Side-chain swaps in a nanobody against an MSP domain-containing protein

How can a binder cover greasy side chains when charged ones lie right beside them? That was the problem posed by this MSP domain-containing protein from a Chloroflexota bacterium. Its strands mixed V41, F83, I85 and L98 with R48, E50 and R96, next to a largely polar loop running from P43 to Q46.

Target sequence: MSAPRLDIEPLGVAKRDGEGWRTTWRIANAEPDAVRVVGAVAPHSQFRGEVSVDREIRAKSSTQLSLVVRTDGVAGGEIENAFVILVVQHGVDRWRILARLRVPLDADARPRPRVEAVTAQRVGFSGEL

Starting nanobody: QVQLQESGGGLVQAGGSLRLSCTASGRTISTYNMGWFRQAPGKDREFVAAIFSPADYRDNAGSVKGRFTISRDNAKNTVYLQMNSLKPEDTAVYYCAATGSLRVSEPESIEYWGQGTQVTVSS

Here is the predicted structure of the unmutated complex.
């Protein structure tokens, strides 16, 4: 089965949440069947967070997902090669959907992520779940 | 099984440079996410840098950003850490790491560790 077609984009402005920032993401499912999101990971050392979920996105529909991230950087700086990675189930297959980000930090050091590319990896034999 | 062997450590004066190498055997590194960690005496291992398969995106810890560069040569099955503008606080044992996980910066996600190479930066 080919990679599920998902669109991922940030929504709104990140809000302070404890020692991190709550980011909100719209995830749109372009497949003719449901896709299940089981987690989201931001693994970059300077844009880092993780959440487990169990969220079905019906065919041709969208959902929102919040992810609290910790950032490391200076106001006015930028974090390159950050990611938000969705772990999804599509039929019998598990996929990572990787949104590569450029993350400017504004005057308050608030992250303003921009999606530069979305790619997919099938979870393989050494795969993380 | 992947076995990792570091080399290139040593004594260097502050402001100097070193290049660490990590050669893998057992399997090719082309499908692994690779990283460098370091451990100073009495401290936990800390993340230094990562390079992600297959597109070779890089992540550097904030403390080494702009000074250290991770790279790899899949033909030689080797990962490098170029360390410039070294400071005494960079003194540590440096460990090569390999994992299929995208959480390369987390020590608990590492599948294979090297034996380590000492880097000592004198003032």
């Amino acid at each position: 089965m080919s990679a599920p077609r998902l669109d991922i984009e940030p929504l709104g402005v990140a809000k302070r949440d404890g020692e991190g920032w709550r980011t909100t993401w719209r995830i749109a499912n372009a497949e003719p069947d449901a896709v299940r999101v089981v987690g989201a990971v931001a693994p970059h050392s300077q844009f880092r967070g993780e959440v487990s979920v169990d969220r079905e996105i019906r065919a041709k529909s969208s959902t929102q997902l919040s992810l609290v991230v910790r950032t490391d950087g200076v106001a006015g700086g930028e974090i390159e090669n950050a990611f938000v990675i969705l772990v999804v189930q599509h039929g019998v297959d598990r996929w990572r959907i990787l949104a590569r980000l450029r993350v400017p930090l504004d005057a308050d050091a608030r992250p303003r992520p921009r999606v530069e590319a979305v790619t997919a990896q099938r979870v393989g034999f050494s795969g993380e779940l | 099984q992947v076995q990792l062997q570091e080399s290139g450590g040593g004594l260097v004066q502050a402001g100097g440079s070193l290049r660490l190498s990590c050669t893998a055997s057992g399997r090719t590194i082309s499908t692994y996410n690779m990283g460098w960690f370091r451990q100073a005496p009495g401290k936990d291992r800390e993340f230094v840098a990562a390079i992600f398969s297959p597109a070779d995106y890089r992540d550097n810890a904030g403390s080494v950003k702009g000074r250290f560069t991770i790279s790899r040569d899949n033909a030689k099955n080797t990962v490098y850490l170029q360390m410039n503008s070294l400071k005494p606080e960079d003194t540590a044992v440096y460990y090569c790491a390999a994992t299929g996980s995208l959480r390369v910066s987390e020590p608990e996600s590492i599948e294979y560790w090297g034996q380590g190479t000492q880097v000592t930066v004198s003032s």

Residues were numbered sequentially along each chain, not by an antibody scheme. All structures and effects on binding were a model's estimates, not measurements. Each swap was made in the working design, the best so far, and compared with it.

Design 1. The nanobody's D59, in CDR2, packed against and hydrogen-bonded to target H44 and S45, including the S45 backbone. The predicted verdict on D59→Q was a greatly impaired binder. No reliable pose emerged, suggesting that the longer, neutral amide could not replace a short carboxylate against this loop.

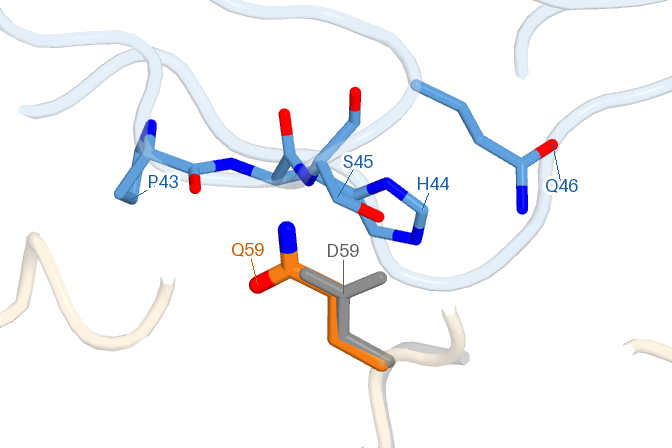
D59→Q laid onto the earlier pose beside target P43 to Q46, with the old side chain gray, the new one orange and target residues blue. Only one of the repeated predictions is pictured each time, with dashes for its possible hydrogen bonds; a bond that most other predictions lack is treated as absent in the text.

Design 2. D59→Y put an aromatic ring at the same hydrogen-bonding position. The modelled outcome was a large loss, and the nanobody could not be placed with confidence. Tyrosine probably held its hydroxyl too far out to reproduce the aspartate's bonds.

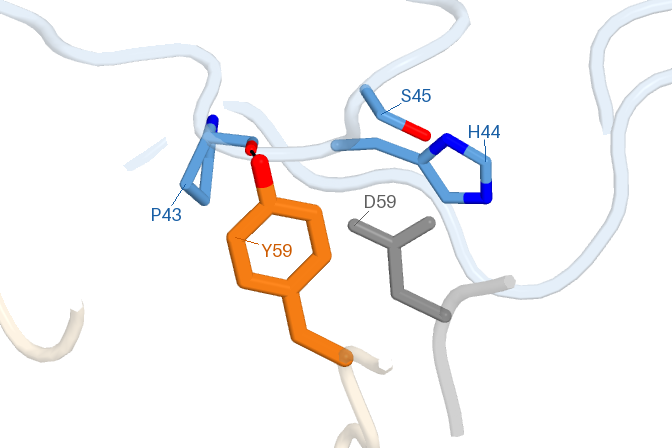
D59→Y near target P43, H44 and S45.

Design 3. G100→R added a side chain in CDR3, where glycine had only grazed target R96 and S126. Predicted binding was enhanced, and the swap was kept. The arginine merely brushed R96 and L129, so its contacts did not explain the gain.

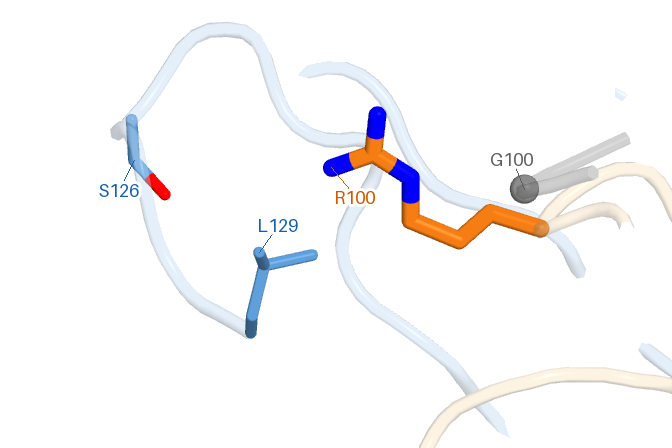
G100→R with target S126 and L129.

Design 4. S105→N enlarged a CDR3 serine that rested against target S45. The computed verdict was a severely impaired binder, with no dependable pose. There may have been room beside the loop for only a very small side chain.

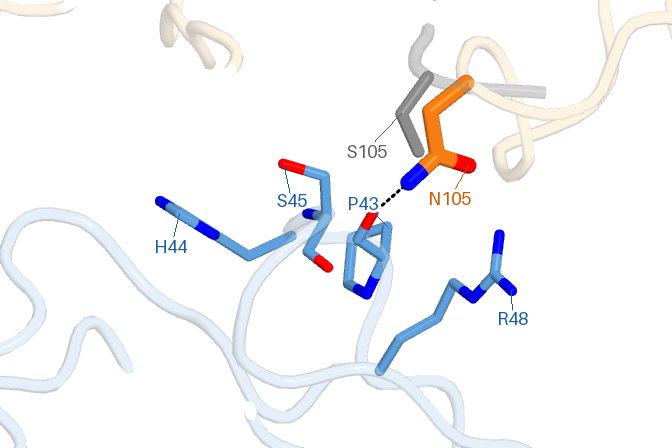
S105→N beside target P43, H44, S45 and R48.

Design 5. R103→L replaced a CDR3 arginine that packed on target V41 and formed a salt bridge with E50. The predicted outcome was an improvement, and the swap was carried forward. Leucine lay against both V41 and E50. Nonpolar packing here was apparently worth more than the ion pair, whose partners must pay to shed water.

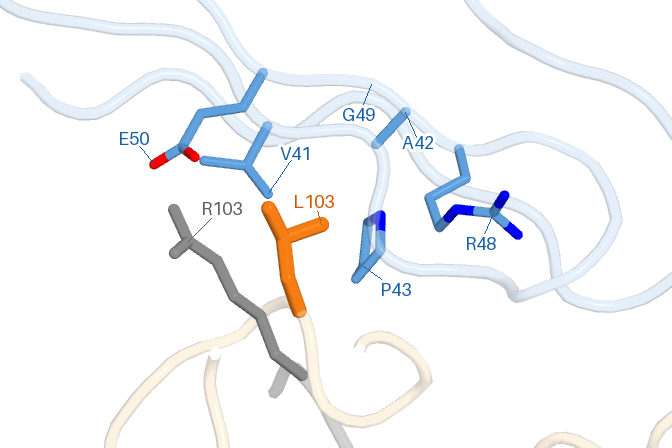
R103→L among target V41, R48, E50 and their neighbours.

Design 6. P54→I changed a CDR2 proline that made only glancing contact with target Q121. Modelled binding was strengthened, and I54 joined the working design. Isoleucine packed on R96 and Q121, although the nanobody's L102 lost its contact with R96. The branched hydrocarbon plausibly covered the carbon stems of these long polar residues better than proline could.

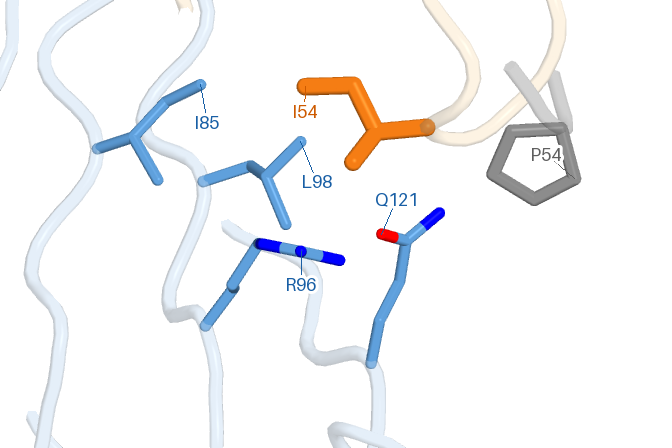
P54→I facing target I85, R96, L98 and Q121.

Design 7. F52→L removed a CDR2 ring that sat on target P43. The prediction was for a roughly equivalent binder, so F52 stayed. Leucine also packed on P43, and the nanobody's Y57 picked up a contact with H44. A nonpolar surface seemed sufficient here, aromatic or not.

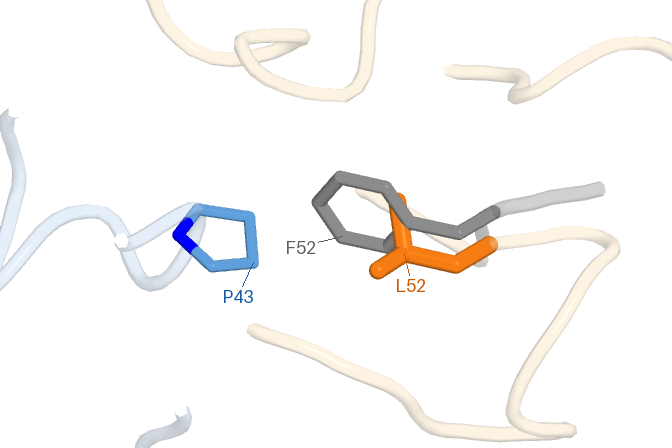
F52→L against target P43.

Design 8. T28→S trimmed a methyl group from a CDR1 residue with no lasting target contact. The expected effect on binding was negligible, and the swap was not kept. Serine likewise stayed clear of the target, though elsewhere the nanobody's L102 gained a contact with L129.

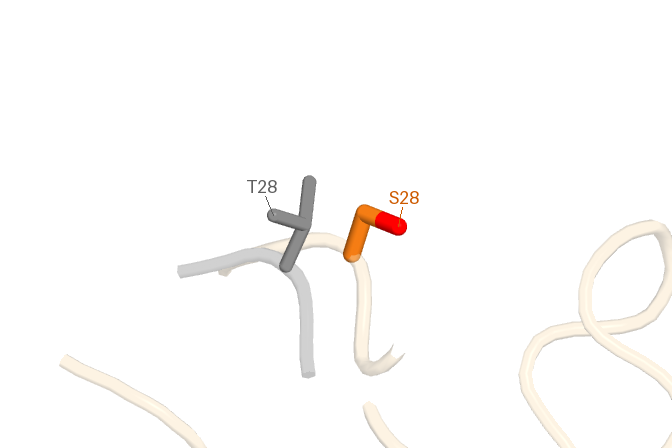
T28→S, with no target residue near enough to draw.

Design 9. E111→D shortened a CDR3 side chain that did not consistently reach the target. Predicted binding was essentially unaffected, and E111 remained. Aspartate kept the charge and found no steady partner either.

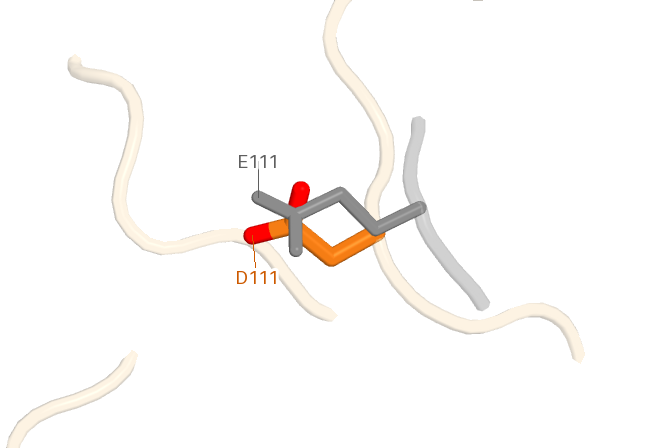
E111→D, with no target residue within drawing range.

Design 10. I54→Y replaced the nanobody isoleucine that lay on target R96 and Q121. The modelled verdict was an impaired binder, and the swap was dropped. Tyrosine packed on I85 and L98 instead. Its large, rigid ring or its hydroxyl may have fitted that patch poorly.

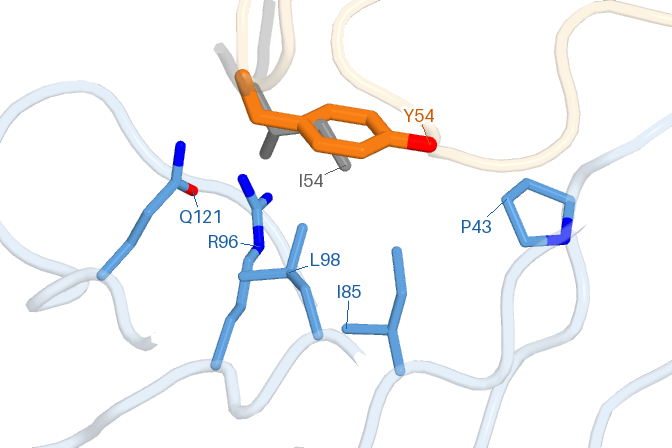
I54→Y with target P43, I85, R96, L98 and Q121.

Design 11. I54→M tried a flexible chain in place of the same isoleucine. The computed outcome was little change, so I54 was retained. Methionine also moved from R96 and Q121 to I85 and L98, while the nanobody's D59 regained a hydrogen bond to H44 that came and went between models. The shift in partners was therefore unlikely to explain tyrosine's loss by itself, and the position seemed to prefer an open-chain nonpolar residue.

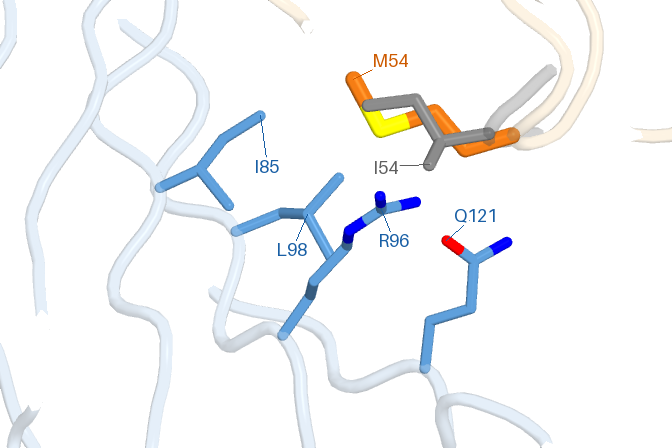
I54→M with target I85, R96, L98 and Q121.

Design 12. L103→R restored the original CDR3 arginine where leucine had packed on target V41 and E50. Predicted binding was sharply diminished, and L103 stayed. The salt bridge to E50 returned and the nanobody's I54 gained a contact with L98, but the packing on V41 was gone. This supported the inference that covering the valine mattered more than pairing charges from this position.

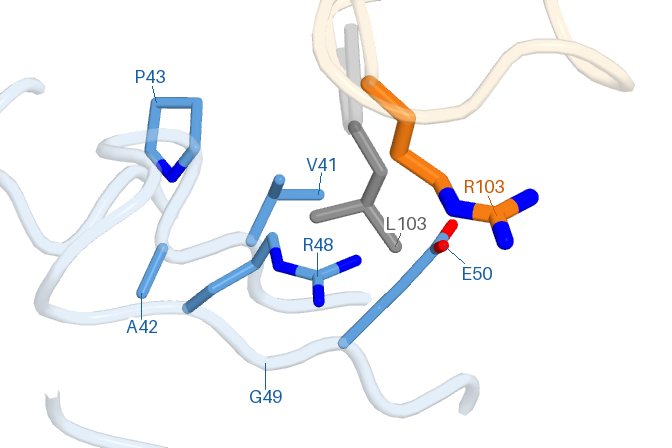
L103→R among target V41, R48, E50 and their neighbours.

Design 13. D59→R reversed the nanobody's charge at its contact with target H44 and S45. The predicted verdict was a badly impaired binder that lacked a trustworthy pose. All three replacements were longer than aspartate and lacked its negative charge, so length, charge or both could have been responsible.

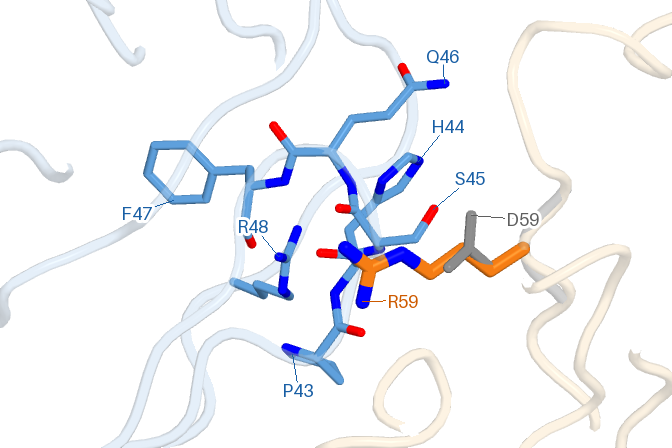
D59→R laid onto the earlier pose, beside target P43 to R48.

Design 14. L103→Y exchanged the nanobody leucine on target V41 and E50 for an aromatic residue. The modelled outcome was a heavy loss, and leucine was retained. Tyrosine packed on V41 and R48 and hydrogen-bonded to E50. Elsewhere, the nanobody's Y57, D59 and K65 gained contacts with target R100, H44 and the E78 backbone, respectively. These added contacts did not account for the result. Touching V41 was evidently not enough, and leucine's compact, wholly nonpolar shape may have been what suited the site.

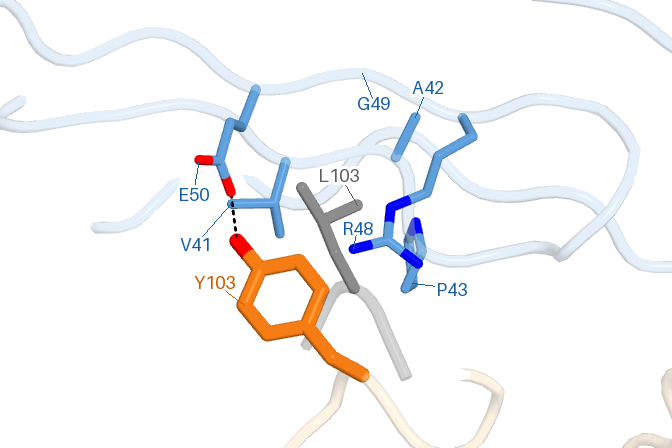
L103→Y among target V41, R48, E50 and their neighbours.

Design 15. S109→R lengthened a CDR3 residue that had no stable contact with the target. Binding was predicted to be enhanced, and the swap was kept. Arginine formed a salt bridge with E50, and the nanobody's D59 again hydrogen-bonded to H44. The likely advantage was that E50 now had a positive partner while leucine still occupied position 103.

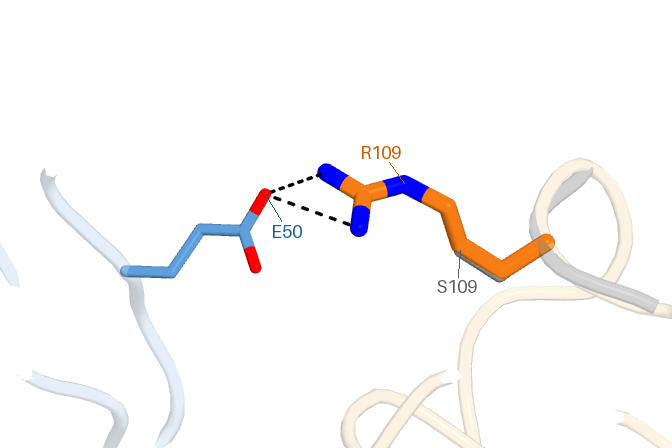
S109→R with target E50.

Design 15 was the best overall. It carried P54→I, G100→R, R103→L and S109→R, had a confidently modelled interface, and was predicted to bind far better than the starting nanobody.

Final nanobody: QVQLQESGGGLVQAGGSLRLSCTASGRTISTYNMGWFRQAPGKDREFVAAIFSIADYRDNAGSVKGRFTISRDNAKNTVYLQMNSLKPEDTAVYYCAATRSLLVSEPERIEYWGQGTQVTVSS

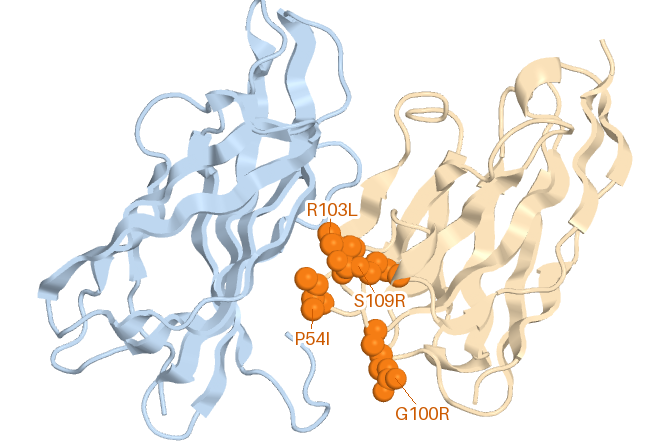
The final complex, with the target pale blue, the nanobody pale orange and the side chains that differ from the start as orange spheres.

Against the target's P43 to Q46 loop, the predictions favored short polar side chains: aspartate at nanobody position 59 for H44 and S45, and serine at 105. On the strands they favored medium-sized nonpolar ones: leucine at 103 over V41, and isoleucine or methionine at 54. Either phenylalanine or leucine served at 52, against P43.

Target E50 was best paired with an arginine from position 109. Arginine was also preferred to glycine at 100, where it finally rested on target E128. The nanobody's F47, Y57, N60, L102 and E106 completed the interface, touching target S45, F83, Q46, V41 and R48 respectively, but were never varied.

The predictions argued against larger side chains at 59 and 105, tyrosine at 54 or 103, and arginine at 103. Conservative swaps away from the interface, at 28 and 111, offered no predicted benefit.